Client: A tyrosine sits on one helix of my target, a Bacillaceae holo-[acyl-carrier-protein] synthase. How should a nanobody meet it and its neighbours?

Target: MIFGCGIDIQEINTIKNIIEKYGERFLTKIYTPGEISYCKRKANYHSYAARWAVKEALFKALGTGIRKKSQFKEAEVVLDPQGKPEISVTGATEEFIQKENLSICVSISHSGNYVVGQVILFFK

Starting nanobody: EVQLVESGGGLVQPGGSLRLSCAASGRISSKAIGGWFRQAPGQEREFVALIITFGGYTDYSDSAKGRFTISRDNAKNTVYLQMNSLKPEDTGVYFCAANQLVVGGDDYWGQGTQVTVSS

Predicted structure:
Amino acid sequence: MIFGCGIDIQEINTIKNIIEKYGERFLTKIYTPGEISYCKRKANYHSYAARWAVKEALFKALGTGIRKKSQFKEAEVVLDPQGKPEISVTGATEEFIQKENLSICVSISHSGNYVVGQVILFFK
Amino acid sequence: EVQLVESGGGLVQPGGSLRLSCAASGRISSKAIGGWFRQAPGQEREFVALIITFGGYTDYSDSAKGRFTISRDNAKNTVYLQMNSLKPEDTGVYFCAANQLVVGGDDYWGQGTQVTVSS
Repeated sequence: MIFGCGIDIQEINTIKNIIEKYGERFLTKIYTPGEISYCKRKANYHSYAARWAVKEALFKALGTGIRKKSQFKEAEVVLDPQGKPEISVTGATEEFIQKENLSICVSISHSGNYVVGQVILFFK
Repeated sequence: EVQLVESGGGLVQPGGSLRLSCAASGRISSKAIGGWFRQAPGQEREFVALIITFGGYTDYSDSAKGRFTISRDNAKNTVYLQMNSLKPEDTGVYFCAANQLVVGGDDYWGQGTQVTVSS
């Protein structure tokens, strides 16, 4: 049974321009320390854009009832040993997902200057 | 194309207040970042404040924190900088900036407005 789904498309250059203008002031509001460390090691902007798109897709799938200030950092995009994206959640986001007994499915694709993140929330 | 126009600059005595406005000529997405930067003569342009319109985040430079407040009027496509307790070191040209987090979003700068804090 599907609880919700979300999709987001993001232009890589948009994220690049914001990071170049604001640096850590933007990064630390949106990304976890682990995400920043990973994306800096990759030295590219598509990894930042992908994590943005996935987080936005997650909050679209959750709907308006859970969306609050500073919730982007309650989601961390991580890779499993095979490089598959997953989302680790904390705080109010984690509490909601546990209370509703939800599982998270994530997919990422990119082509050229665009990244797409998709999230499906379904009942366990 | 979006153009940003600053207003509200001027001459003010130390301790005074000014309210800067940054009006956008075109549609700005609800997913946007607004910012203020300033530049004194012979100095590099420096960050003053930002507002991330989604999520309600704001941030300030150390020199601005506690004295300046950035805000947005969604209906008017306008970002404000309320500047209180102004000091001579706040003197400079204030530039607004905007970034849209949508496909086709660009990086925009205004032309600047002069703020002079002098007795």

Consultant: That is Y22, numbering each chain sequentially rather than by an antibody scheme. Binder I33, F37, F47 and L50 all rest against it. The structures here are models, so every effect on binding is a prediction, not a measurement.

Client: In the binder's CDR2, Y57 touches target K29 and hydrogen-bonds to the S70 backbone, while D59 salt-bridges to R25. What about Y57->D/D59->Y?

Consultant: Predicted affinity falls. D57 pairs with target K69, but Y59 merely leans on R25, and binder Y60 loses its backbone bond to that arginine. The new salt bridge probably cannot repay those losses.

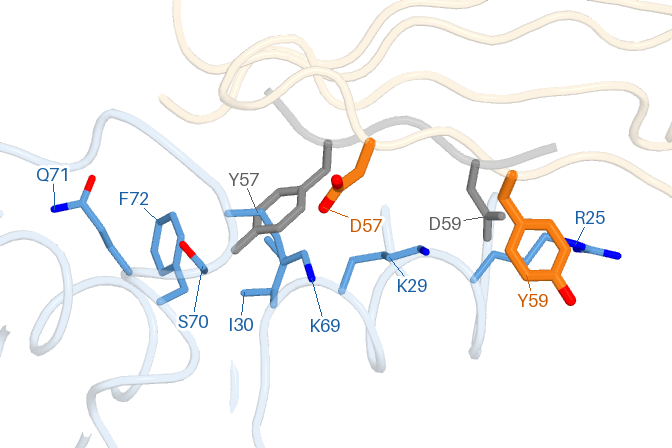
Y57->D/D59->Y near target R25, K29 and K69, with old side chains gray, new ones orange and target residues blue. Here and below, any dashes link polar atoms that lie close in one sampled model; only those that persist from model to model count as bonds in the text.

Client: And G55->L/V102->G/G105->A? G55 only grazes target K69 and S70; the other two, in CDR3, graze E11 and T14.

Consultant: Predicted affinity rises, making this the best design so far. L55 reaches target K69 and F72, G102 forms backbone hydrogen bonds with Q10 and E11, and the A105 backbone bonds to T14. Glycine may let the loop settle against the target strand, though the three mutations share the credit.

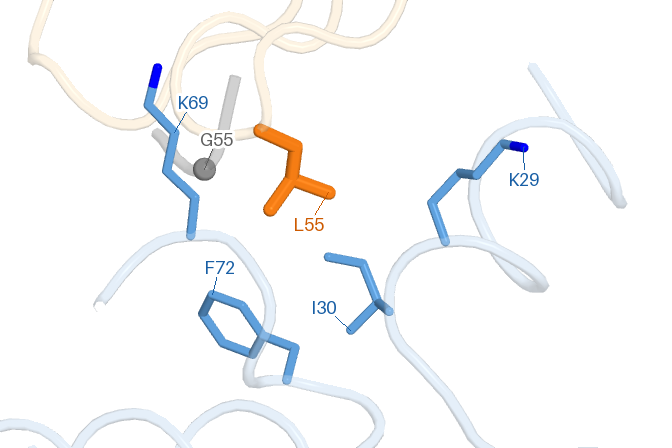
G55->L beside target K29, I30, K69 and F72.

Client: Building on that, I33->L/N99->H/L101->F? I33 touches target I18, Y22 and F26; N99 touches I18 and hydrogen-bonds to K21; L101 meets I18 and W52.

Consultant: The combination is predicted to be harmful. F101 adds target I15 and F26, but L33 leaves I18, and H99 lies against K21 without the hydrogen bond. Extra packing may not make up for lost polar contacts.

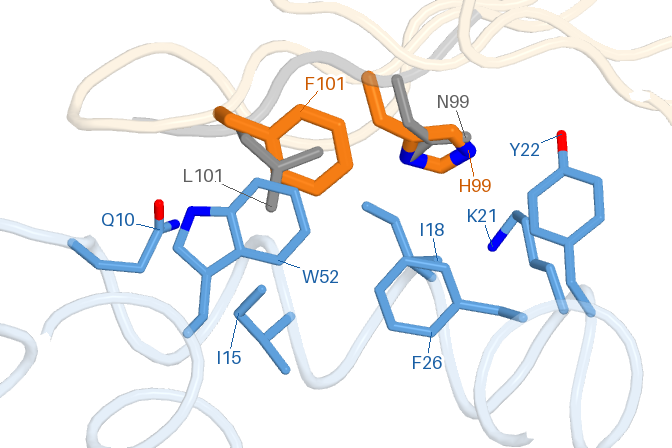
L101->F and N99->H among target I18, K21, Y22 and W52.

Client: What about I33->L/Y57->S? I33 has those same partners, and Y57 now touches only target K29.

Consultant: This pair is predicted to be advantageous and joins the best design so far. L33 keeps all of isoleucine's partners, S57 still touches K29, and binder D59 gains a salt bridge to that lysine. Removing the ring may give the charges room to meet, although neither mutation is isolated.

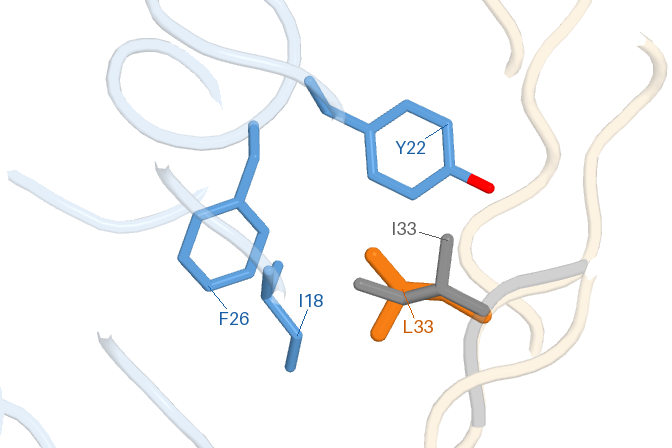
I33->L against target I18, Y22 and F26.

Client: In CDR1, A32 has no lasting target contact and G34 just brushes Y22. How does A32->K/G34->Y fare?

Consultant: It is predicted to be tolerated, without gain, so it is not kept. Binder G35 picks up a backbone bond to Y22, but neither new side chain engages, probably because both point away.

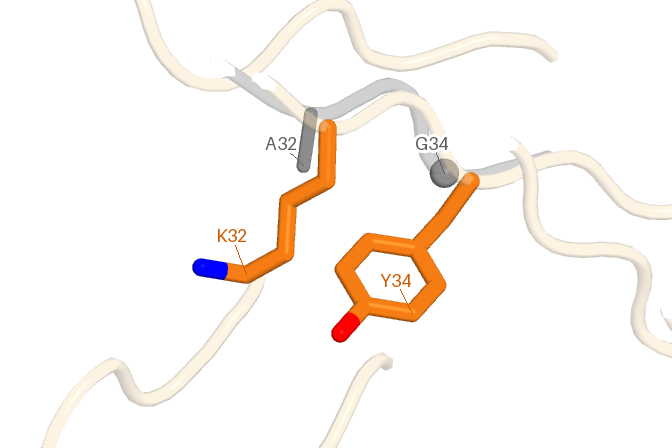
G34->Y and A32->K, with no target residue near enough to draw.

Client: L101 now sits among target I15, I18 and W52, and D106 touches nothing steadily. What of L101->F/D106->L?

Consultant: Predicted affinity falls steeply, and the model finds no reliable binding arrangement. There are no contacts to explain it. F101 is accommodated in the earlier variant, so losing the aspartate may unsettle CDR3.

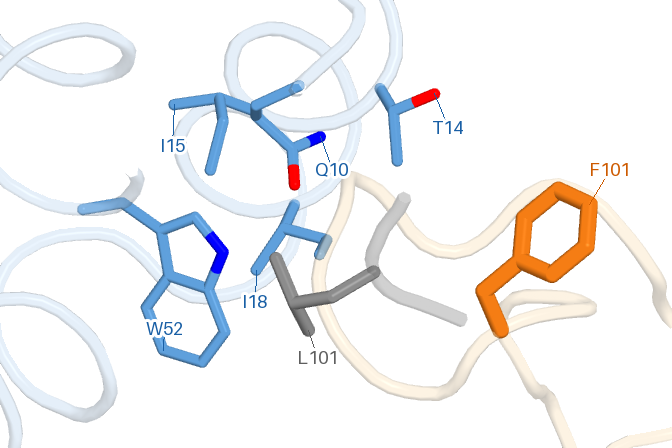
L101->F, overlaid on the earlier design's pose, near target I15, I18 and W52.

Client: G35->I/S57->G? G35 hardly reaches target Y22, and S57 touches K29.

Consultant: That is predicted to be severely damaging. I35 meets Y22, but binder F47 and L50 lose it, F37 loses target K21, and G57 lets go of K29. The isoleucine plausibly intrudes where the tyrosine nestles.

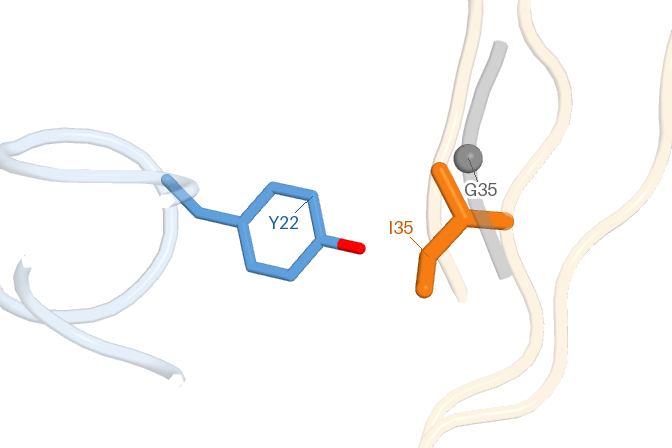
G35->I next to target Y22.

Client: Consider G34->Y/N99->H/L101->F. G34 skims target Y22, N99 bonds to K21, and L101 touches I15, I18 and W52.

Consultant: Together they are predicted to be harmless, but no improvement, so they are left out. H99 trades the K21 bond for contact with Y22, F101 adds F26, and Y34 stays peripheral. Binder L33 loses target I18, so gains and losses may cancel.

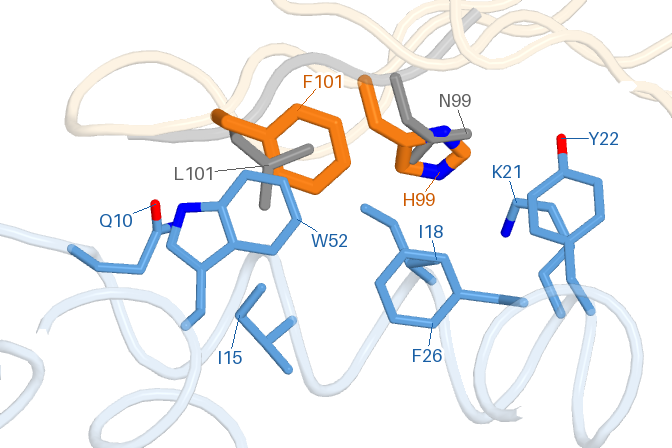
L101->F and N99->H near target I18, K21, F26 and W52.

Client: And K31->I/N99->H/L101->F? K31 salt-bridges to target E56, and the other two start as before.

Consultant: Here predicted affinity falls. I31 makes no lasting contact, H99 again lacks the K21 bond, and F101 reaches Q10 instead of F26. Comparison with the previous variant suggests the salt bridge matters, though position 34 also differs.

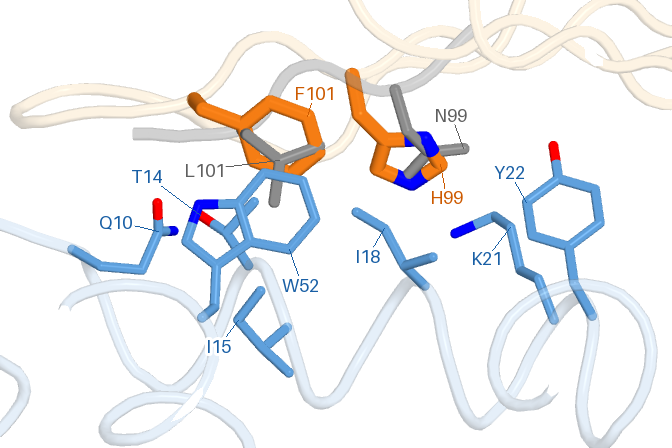
L101->F and N99->H near target Q10, I18, K21 and W52.

Client: What about G35->V/L50->D/V103->F? G35 brushes target Y22, L50 rests on Y22 and R25, and V103 on I9 and Y114.

Consultant: Predicted affinity falls sharply, with no trustworthy complex to inspect. Valine might crowd Y22, aspartate would put a charge against its ring, and phenylalanine might not fit. Any could be responsible.

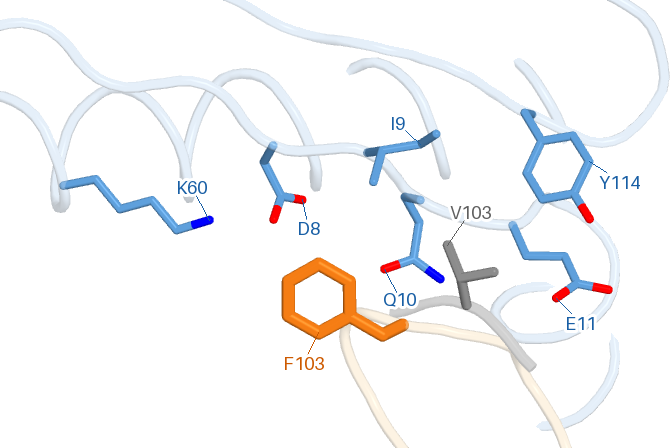
V103->F, overlaid on the earlier design's pose, near target I9, E11 and Y114.

Client: A32->K/N99->H? A32 is out of contact, while N99 touches target I18 and bonds to K21.

Consultant: The pair is predicted to be harmful. K32 stays unengaged, H99 bonds to Y22 instead, and binder A97 loses K21. A weaker hold on that lysine may be the cost, though the tolerated histidine variant loses those K21 contacts too.

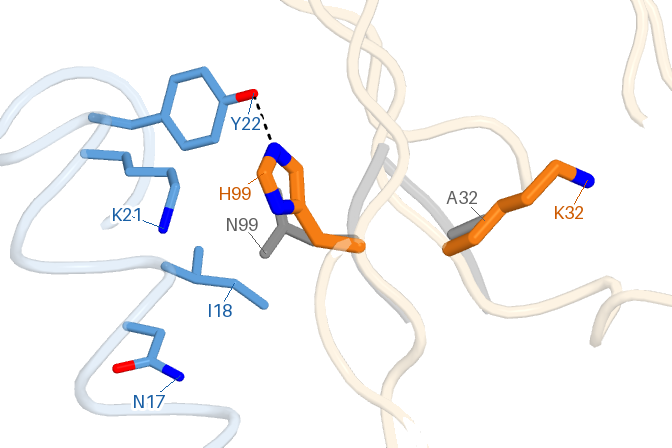
N99->H and A32->K, with target N17, I18, K21 and Y22.

Client: How about I52->M/N99->H, where binder I52 rests on target K29 and N99 holds K21?

Consultant: Predicted affinity falls. M52 adds target F26 and H99 bonds to Y22, but binder A105 loses its T14 bond and D107 its contact with N17. CDR3 seems to sit less snugly.

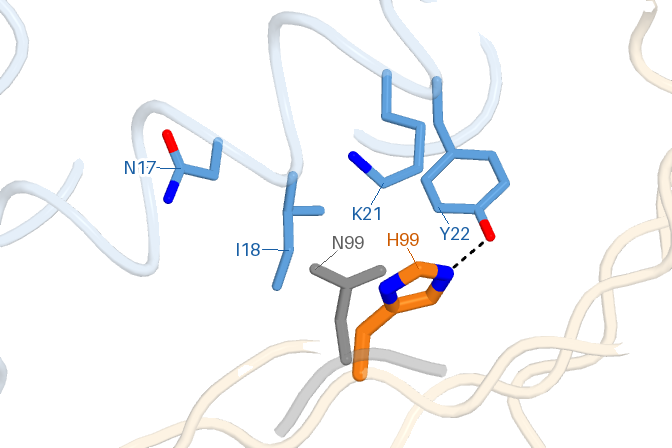
N99->H beside target N17, I18, K21 and Y22.

Client: L33->F/G34->L/G102->L? L33 touches target I18, Y22 and F26, G34 skims Y22, and G102 bonds to Q10 and E11.

Consultant: This variant is predicted to be damaging. F33 swaps Y22 for W52, L34 adds little, and L102 loses the backbone bonds. The original valine lacked them too, suggesting that this position needs glycine's flexibility.

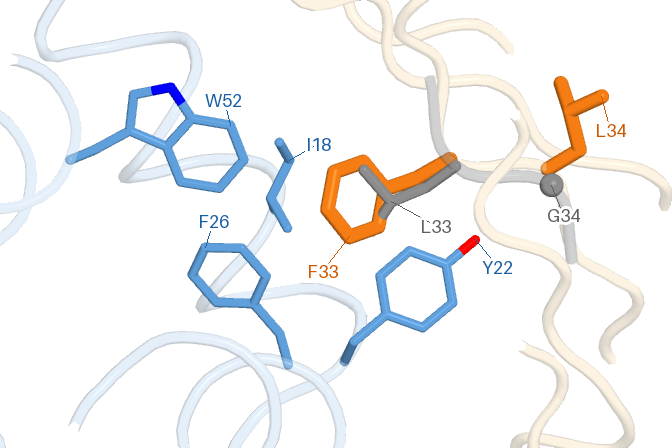
L33->F and G34->L, with target I18, Y22, F26 and W52.

Client: And I28->T/N99->H/A105->G? I28 has no stable partner, N99 bonds to target K21, and the A105 backbone to T14.

Consultant: Predicted affinity falls. T28 stays clear, H99 bonds to Y22 instead of K21, and G105 loses the T14 bond. Alanine may steady this stretch better than glycine does.

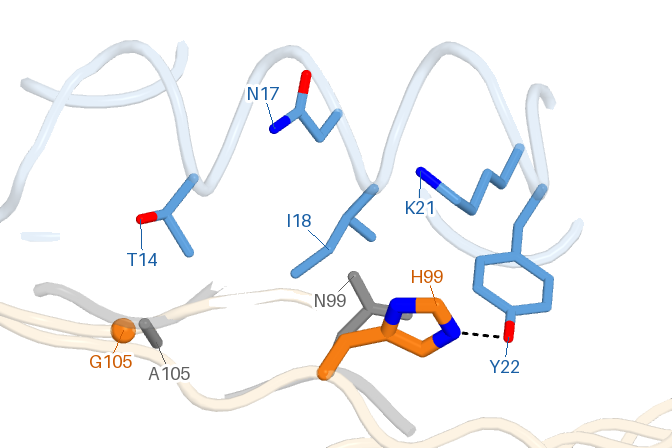
N99->H and A105->G near target T14, K21 and Y22.

Client: What of S57->W/D59->Y/N99->R? S57 touches target K29, D59 salt-bridges to R25 and K29, and N99 bonds to K21.

Consultant: It is predicted to be very harmful, and no dependable placement emerges. Removing the acid while putting arginine beside K21 probably suits this positively charged surface poorly, and tryptophan may add crowding.

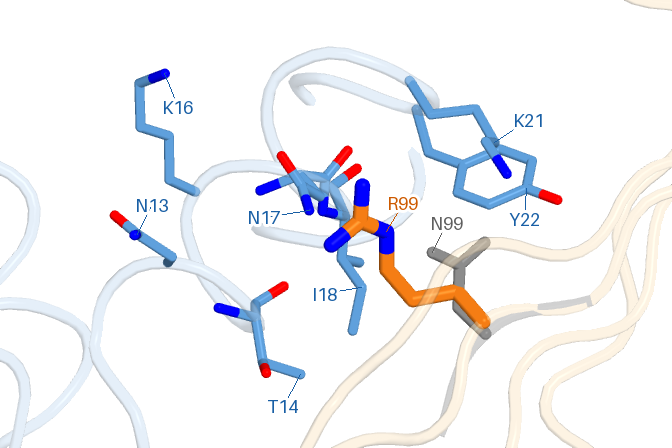
N99->R, overlaid on the earlier design's pose, near target N17, I18, K21 and Y22.

Client: N99->H/Q100->E? N99 holds target K21, and Q100 only brushes T14 and I18.

Consultant: Predicted affinity falls. E100 stays marginal, H99 bonds to Y22, and binder F37 and A97 both lose K21. Again, a looser grip on the lysine is a possible cause.

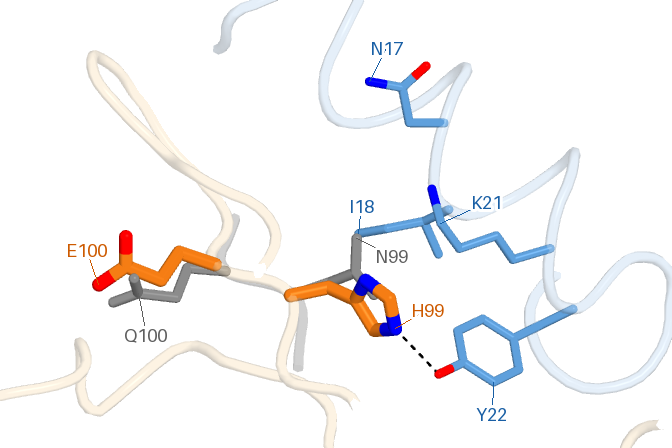
N99->H and Q100->E, with target N17, I18, K21 and Y22.

Client: Which design comes out best overall?

Consultant: The one carrying I33->L/G55->L/Y57->S/V102->G/G105->A. Its predicted affinity rises far above the start, and its modelled interface is confident.

Final nanobody: EVQLVESGGGLVQPGGSLRLSCAASGRISSKALGGWFRQAPGQEREFVALIITFLGSTDYSDSAKGRFTISRDNAKNTVYLQMNSLKPEDTGVYFCAANQLGVGADDYWGQGTQVTVSS

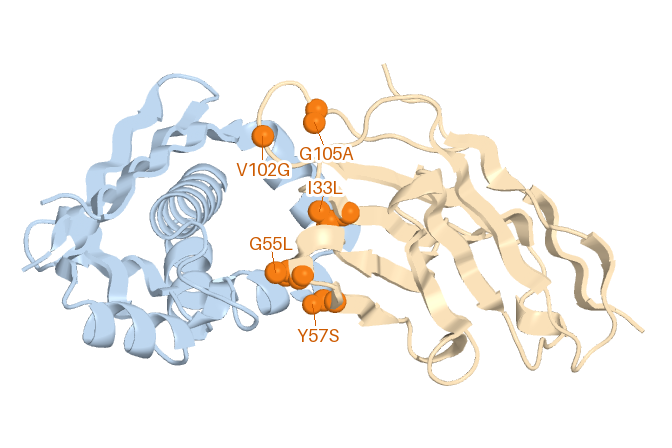
The final complex, target pale blue and binder pale orange, with side chains that differ from the start as orange spheres.

Client: So what does this target want from a binder?

Consultant: The predictions favor a hydrophobic cradle for target Y22, built from binder L33, F37, F47 and L50, with glycine at 35 leaving room. Binder L101 covers target I15, I18 and W52, while F54 and L55 meet F72.

Around that core they favor complementary polar groups: binder D59 for target R25 and K29, with a small serine nearby at 57; N99 and D107 for K21; and K31 for E56. In CDR3, the backbones of G102, G104 and A105 bond to target Q10, E11 and T14, while V103 rests on I9 and Y114.

They argue against branched side chains at binder 35, bulk at 102, and giving up the charges at 31, 59 or perhaps 106, though each of those changes comes mixed with others. Histidine at 99 and phenylalanine at 101 touch more of the target, yet no variant carrying either is predicted to bind better.